The target was the adaptor protein ClpS core domain-containing protein from an unclassified Helicobacter.

Target sequence: MNDNSLQKDSVLPIFNAVVILKDDDLTLEFLLSLLTSLFRKNEMEANDIIMDVYHNDESVVGIYTYDIAEYKTQLALGLARSLGESLRLELRRVA

Starting nanobody, numbered sequentially along the chain: QVQLQESGGGLVQAGGSLKLSCTASGLTDSIKYMGWFRQIARKKREFVASISLRSGKANYLDSVKGRFIISRDDAKNTLYLQMNSLKPEDTAVYYCAAVEFSDEGGDFVPVWYWGQGTQVTVSS

In silico complex, binder last:
Amino acid sequence: MNDNSLQKDSVLPIFNAVVILKDDDLTLEFLLSLLTSLFRKNEMEANDIIMDVYHNDESVVGIYTYDIAEYKTQLALGLARSLGESLRLELRRVA
Amino acid sequence: QVQLQESGGGLVQAGGSLKLSCTASGLTDSIKYMGWFRQIARKKREFVASISLRSGKANYLDSVKGRFIISRDDAKNTLYLQMNSLKPEDTAVYYCAAVEFSDEGGDFVPVWYWGQGTQVTVSS
Repeated sequence: MNDNSLQKDSVLPIFNAVVILKDDDLTLEFLLSLLTSLFRKNEMEANDIIMDVYHNDESVVGIYTYDIAEYKTQLALGLARSLGESLRLELRRVA
Repeated sequence: QVQLQESGGGLVQAGGSLKLSCTASGLTDSIKYMGWFRQIARKKREFVASISLRSGKANYLDSVKGRFIISRDDAKNTLYLQMNSLKPEDTAVYYCAAVEFSDEGGDFVPVWYWGQGTQVTVSS
């Protein structure tokens, strides 16, 4: 093991993926609104994510530094609770 | 400017029905949902029902599901809550709400608008 391990730790931020899980009760329009507004997806990206969830039961919505991923996740989950929506999000560490 | 005004509250016997109305003005395309919340004295506001303004899909608090019906008259910009089979525990101040999904300034911020509330009292 050489200096690469030290350099990697000192300069690279920790990233987290925000992952949406399939839920049959989630309103599609609510999900589209989150993707385009909170997660800044264009129409094509949002549709790809929705198709991924439909076919693969989950999709990565975005990859962010930990603080941003946590903020966006908590905001989305709080809004969903306030509207009675069944949103399921997970944070998964990425390298 | 979004303004919401509730009406239709009152006193009703258990088992009875009431229909609440909420007239809205100033709604923009950024308003995505409207809904009803209720507050029992000295408790936090509780979600009751919501409706998506685009799709019309409704969500309900479990304890009111099957008894309450949220609906909208788009031509009148009026939101309704039909409350059937009322119980004493439904006694509360009912609030109309709207939420805007805004990203002005580059950050997503849900912005909530509230009416002044209407009292519903269900006697046993």

All structures and effects on binding were computed rather than measured.

The first mutant combined K32R in CDR1 with F108A in CDR3. K32 had no steady contact with the target, whereas F108 lay against target S37, L38, L75 and L79. The pair, when placed in the starting design, shifted predicted binding very unfavorably, and the mutant could not be docked with confidence. Alanine probably left a largely hydrophobic patch uncovered, although a contribution from K32R could not be excluded.

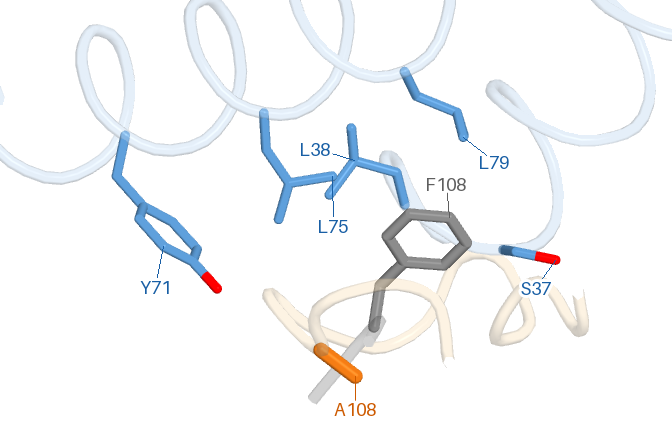
F108A overlaid on the parent's pose near target S37, L38, Y71, L75 and L79, with the old side chain in gray, the new one in orange and target residues in blue. The close-ups each come from a single predicted structure, whose polar contacts are dashed; the text follows the consensus of the predictions, so the two can differ.

The next mutant carried F108Y alone, adding a hydroxyl to the ring that covered this patch. The binder ended up with far worse predicted binding and no reliable pose. Keeping an aromatic ring was therefore insufficient, perhaps because the hydroxyl had neither room nor a hydrogen-bond partner among the target's leucines.

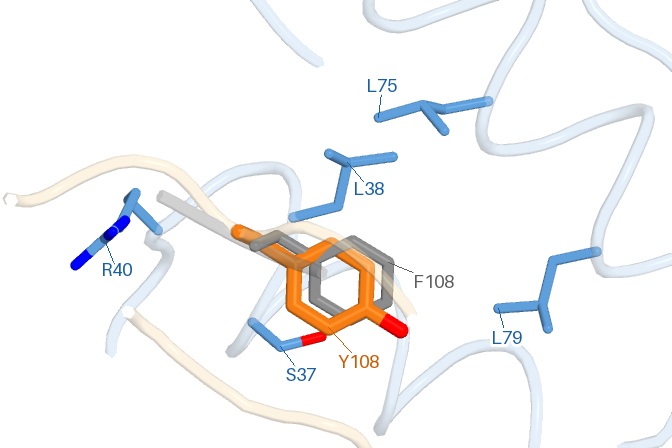
F108Y with target S37, L38, R40, L75 and L79.

Y33T in CDR1 was paired with S50N in CDR2. Y33 touched target F30 and L83 and hydrogen-bonded to E85, while S50 touched target L83 and hydrogen-bonded to its backbone. With these edits, modelled binding got much worse, and the binder's placement became uncertain. Threonine lacked the reach of tyrosine, and asparagine may have crowded the close backbone contact, but their effects were not separated.

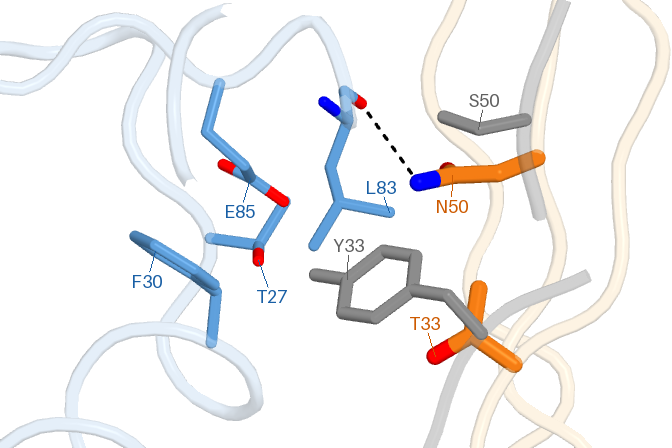
Y33T and S50N with target T27, F30, L83 and E85.

Y33V removed the same ring and was combined with D103Q in CDR3, where the aspartate formed a salt bridge with target R40. Placing both in the parent caused a large unfavorable shift in predicted binding. No dependable pose emerged. Either the lost aromatic surface or the lost negative charge could have been responsible.

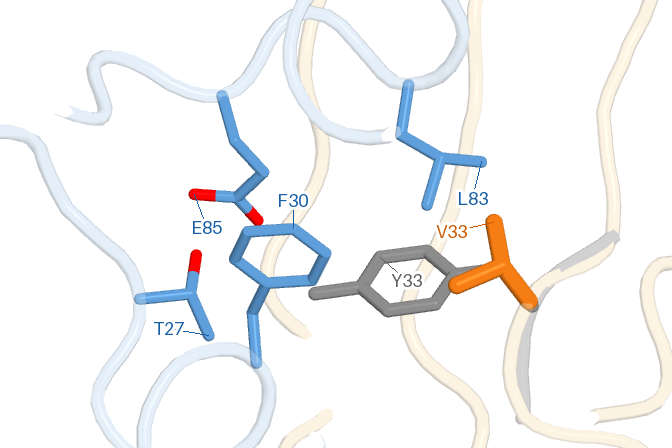
Y33V overlaid on the parent's pose near target T27, F30, L83 and E85.

K57R in CDR2 was tested with P110N in CDR3. K57 touched and hydrogen-bonded to target T27, and P110 rested on target L75 and L79. As for this pair, the binder was predicted to bind better, and the mutant became the parent. R57 still touched T27 but without the hydrogen bond, N110 retained contact with L79 only, and binder Y33 lost its hydrogen bond to target E85. These contacts did not explain the gain, and neither edit could be credited individually.

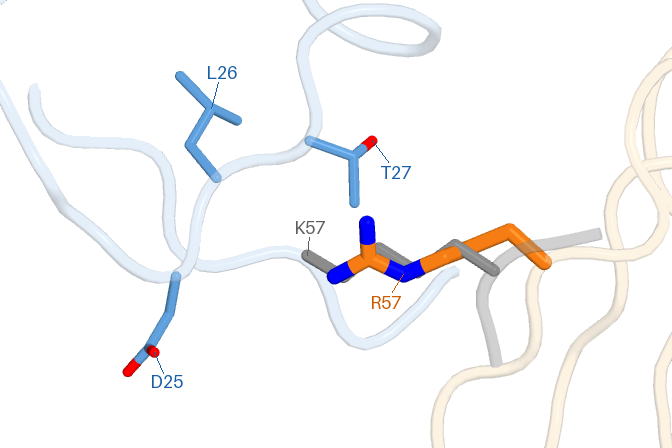
K57R with target D25, L26 and T27.

R54K and S55R altered neighboring CDR2 positions. In the new parent, R54 only grazed target E29, while S55 hydrogen-bonded to it. Here, computed binding got worse. K54 remained marginal, and R55 lay against E29 and bonded to it through the binder's backbone. Binder R57 gained a salt bridge with E29 and a hydrogen bond to target T27, and binder Y33 regained its bond to target E85. The added polar contacts thus did not translate into a gain, possibly because the small serine suited E29 better.

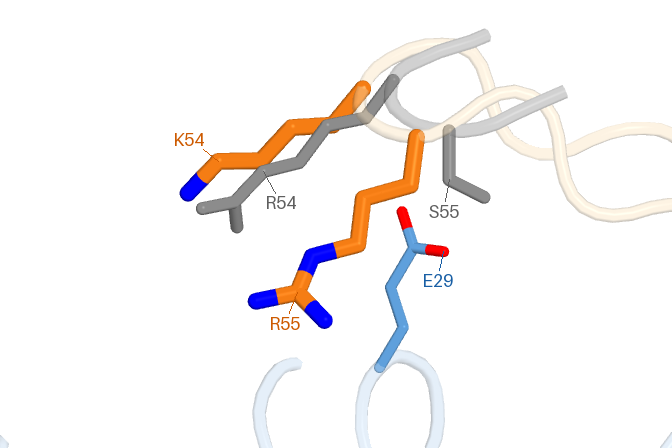
S55R and R54K with target E29.

F101N and G106Y both lay in CDR3, where F101 contacted target L79 and the backbone of G106 hydrogen-bonded to target R40. Introduced into the parent, they shifted predicted binding sharply for the worse and left the pose unresolved. Asparagine was a poor chemical match for a leucine surface, and tyrosine may have distorted the loop at the glycine.

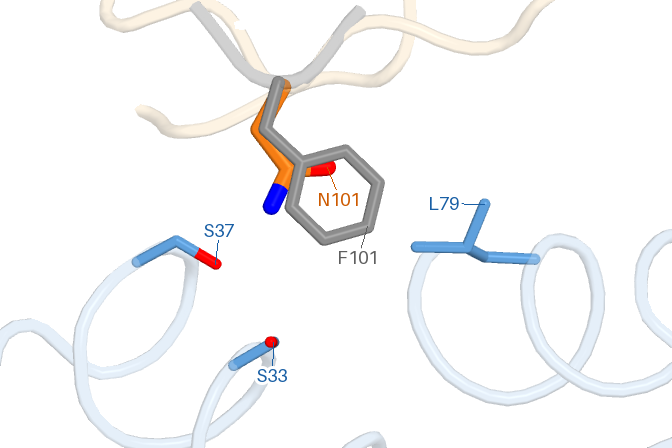
F101N overlaid on the parent's pose near target S33, S37 and L79.

D103S removed the charge that paired with target R40, and the accompanying W112Y shrank a CDR3 ring that rested on target S82. The binder ended up binding far worse in the model, with no credible placement. Loss of the salt bridge was a plausible cause, though the smaller ring may also have mattered.

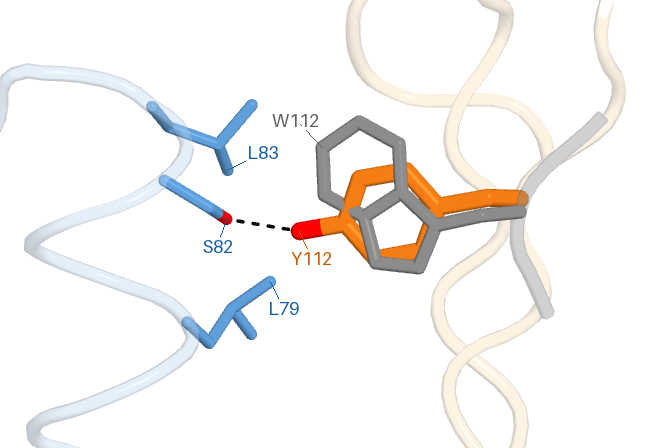
W112Y with target L79, S82 and L83.

S52T in CDR2 was combined with F108Y. S52 hydrogen-bonded to target E29, and F108 in this parent touched target S37, L38 and L79. For this mutant, expected binding got much worse. T52 kept the hydrogen bond and also leaned on E29, but Y108 had no persistent target contact. New interactions of binder Y33, R57 and F101 with target E85, the D25 backbone and F30, respectively, did not compensate. The earlier result for F108Y alone made it the likelier cause.

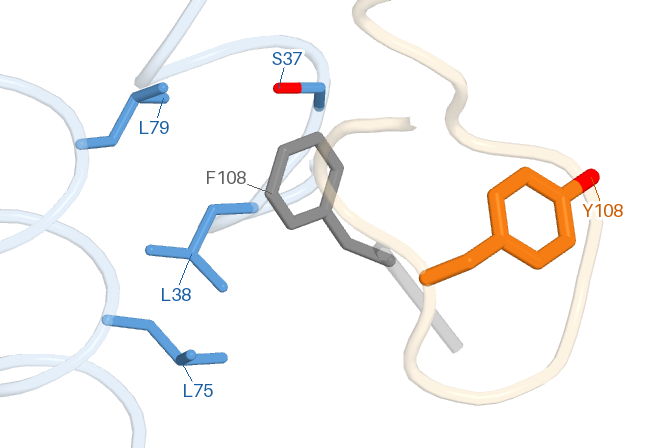
F108Y with target S37, L38, L75 and L79.

D103I, tested alone, replaced the salt-bridge partner of target R40 with a branched hydrophobic residue. When placed in the parent, it shifted predicted binding very unfavorably, and no trustworthy pose was found. Isoleucine could not pair with the arginine, which suggested that the charge also mattered in the earlier glutamine and serine mutants.

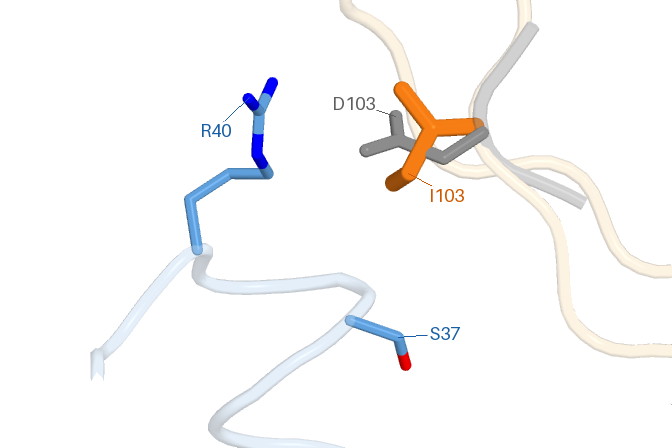
D103I with target S37 and R40.

R57D reversed the charge of the CDR2 residue lying against target T27. With this edit, the binder ended up with worse predicted binding. D57 only brushed target T27 and E29. Binder S52 and S55 lost their hydrogen bonds to E29, although S55 still touched it and R54 gained a salt bridge to it. A carboxylate near E29 may have repelled the glutamate and disturbed its bonds with the serines.

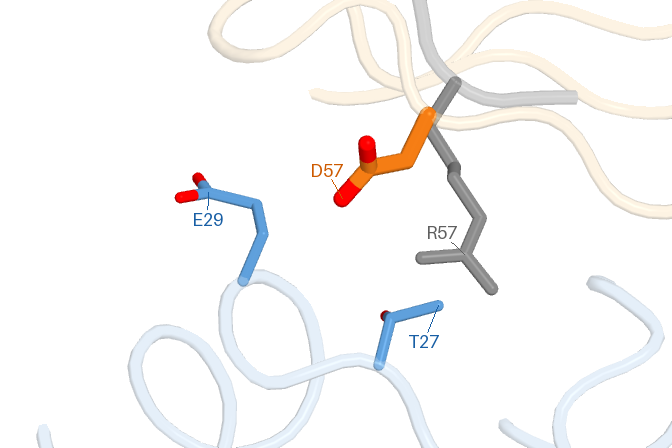
R57D with target T27 and E29.

F108Q put a flexible amide in place of the ring contacting target S37, L38 and L79. Modelled binding got far worse, and the complex could not be positioned reliably. Together with the alanine and tyrosine mutants, this suggested that the site needed a side chain that was both large and nonpolar.

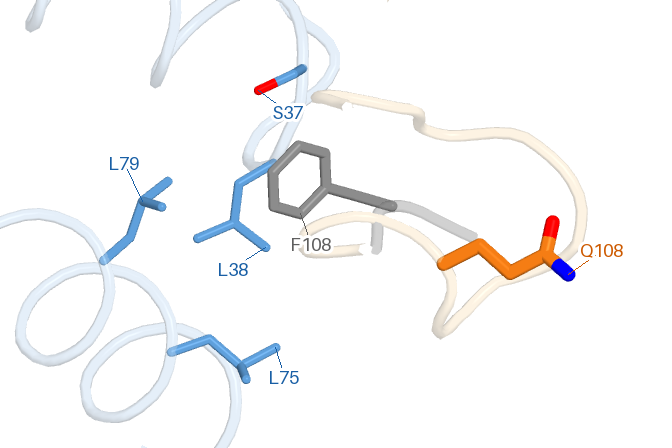
F108Q with target S37, L38, L75 and L79.

D103E lengthened the acidic side chain facing target R40 by one methylene group. Placed in the parent, it shifted predicted binding favorably and was carried forward. E103 retained the salt bridge, and no new contact appeared. The extra reach may have allowed a more relaxed pairing with the arginine while preserving the charge that glutamine, serine and isoleucine lacked.

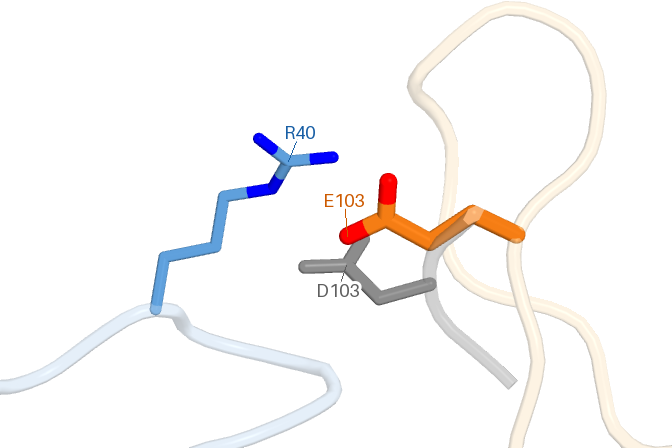
D103E with target R40.

N59L in CDR2 and G106Y were introduced into this parent. N59 touched target G84 and hydrogen-bonded to E85 and the L83 backbone, while G106 made its backbone bond to target R40. The binder ended up with much worse computed binding and an undetermined pose. Leucine could not reproduce the amide's hydrogen bonds, but G106Y had also appeared in an earlier unfavorable pair, so the cause remained ambiguous.

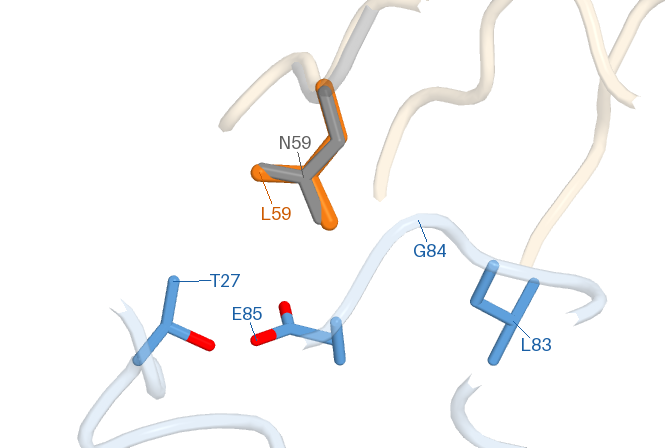
N59L overlaid on the parent's pose near target T27, L83, G84 and E85.

S50E was paired with V99P in CDR3. S50 bonded to the backbone of target L83, and V99 made only glancing contact with target L79 and L83. With this pair, predicted binding got far worse, and no convincing pose remained. Glutamate may have been too large and too charged for the site beside L83, and proline may have altered the base of CDR3.

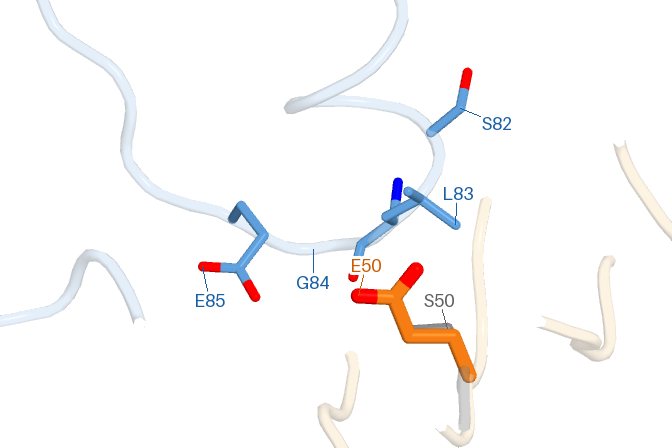
S50E overlaid on the parent's pose near target S82, L83, G84 and E85.

N59A removed the amide that bonded to target L83 and E85, while V99Y enlarged the residue at the edge of target L79 and L83. Together in the parent, they shifted expected binding strongly in the unfavorable direction, leaving the binder's position in doubt. Lost hydrogen bonds and crowding by tyrosine were both plausible explanations.

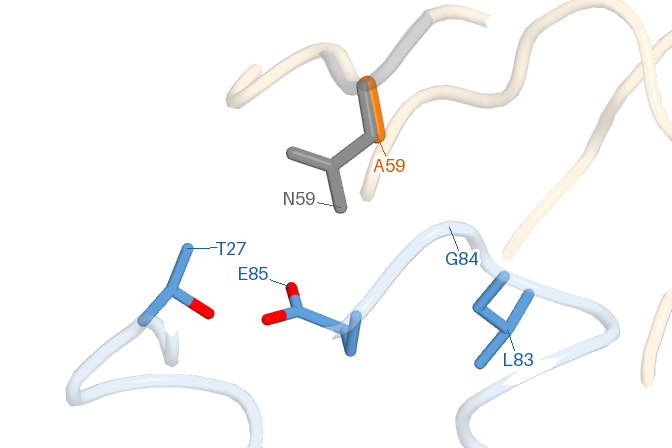
N59A overlaid on the parent's pose near target T27, L83, G84 and E85.

V99L, a milder enlargement at that lightly contacting position, was tested with F108Y. F108 now lay against target S37, L38 and L75. As for this combination, the binder was predicted to bind far worse and could not be placed with any certainty. Because F108Y alone had done the same in the starting design, the result said little about leucine at position 99.

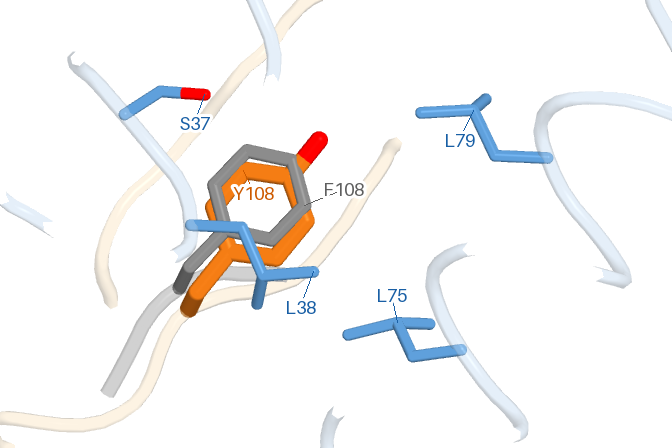
F108Y with target S37, L38, L75 and L79.

D107W and N110V made CDR3 more hydrophobic. D107 had only skimmed target R40, and N110 touched target L79. Here, modelled binding got much worse. W107 reached target Y71, V110 kept the L79 contact, and binder F101 gained contact with target S33. The contacts did not account for the decline, although removing a negative charge near R40 may have contributed.

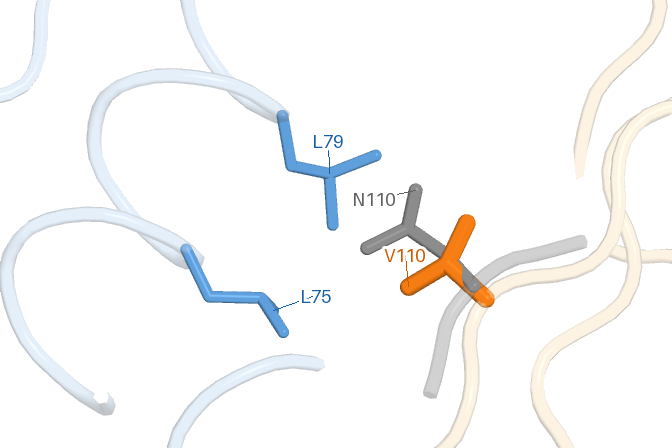
N110V with target L75 and L79.

G106L, tested alone, added a side chain to the residue whose backbone bonded to target R40. In the parent, this edit shifted predicted binding very unfavorably and yielded no reliable pose. As in both G106Y mutants, a bulky residue may have clashed locally or prevented a backbone conformation available to glycine.

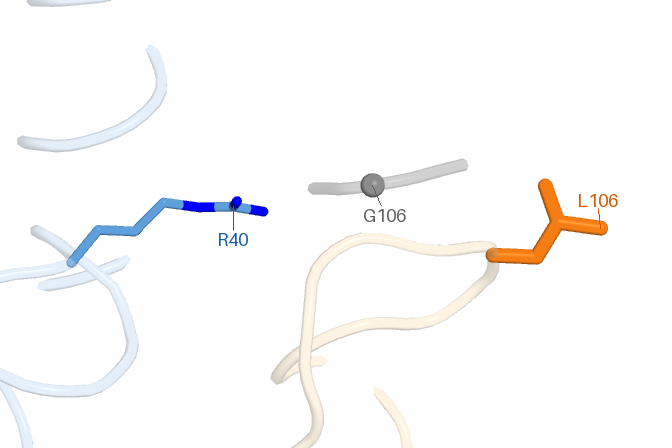
G106L overlaid on the parent's pose near target R40.

The best design overall carried K57R, D103E and P110N. It was predicted to bind far better than the starting nanobody, and its interface was modelled with confidence.

Final sequence: QVQLQESGGGLVQAGGSLKLSCTASGLTDSIKYMGWFRQIARKKREFVASISLRSGRANYLDSVKGRFIISRDDAKNTLYLQMNSLKPEDTAVYYCAAVEFSEEGGDFVNVWYWGQGTQVTVSS

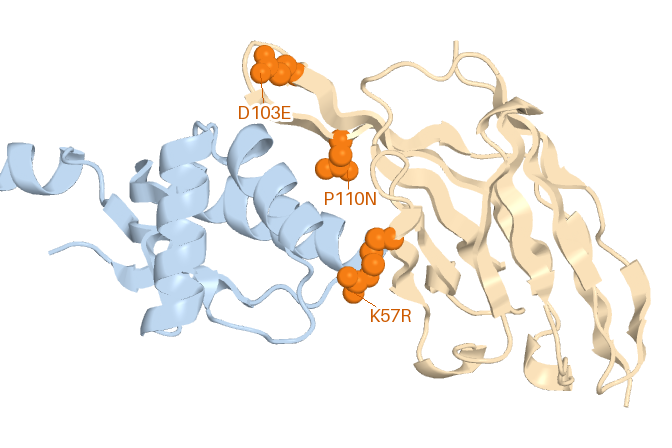
The final complex, with the target in pale blue, the binder in pale orange and side chains that differ from the start as orange spheres.

For this target, the predictions most clearly favored three CDR3 features: phenylalanine at 108 against target S37, L38 and L75, an acid at 103 facing target R40, preferably glutamate, and glycine at 106 with its backbone bonded to the same arginine. They disfavored polar replacements at 108, even tyrosine, uncharged residues at 103 and bulk at 106. In CDR2, they favored a long basic residue over aspartate at 57, near target T27 and E29, with the small hydroxyls of S52 and S55 bonding to E29.

The remaining preferences were less certain because they came from paired edits. The favored design kept the aromatic Y33, F101 and W112 against target F30 and L83, L79, and S82, respectively, with N110 beside L79 and the compact polar S50 and N59 bonding to the target's L83 backbone. Its framework residues F37 and F47, which were never edited, covered target S82 to G84. Overall, the predictions favored preserving this fit, and additional contacts alone were no guide to better predicted binding.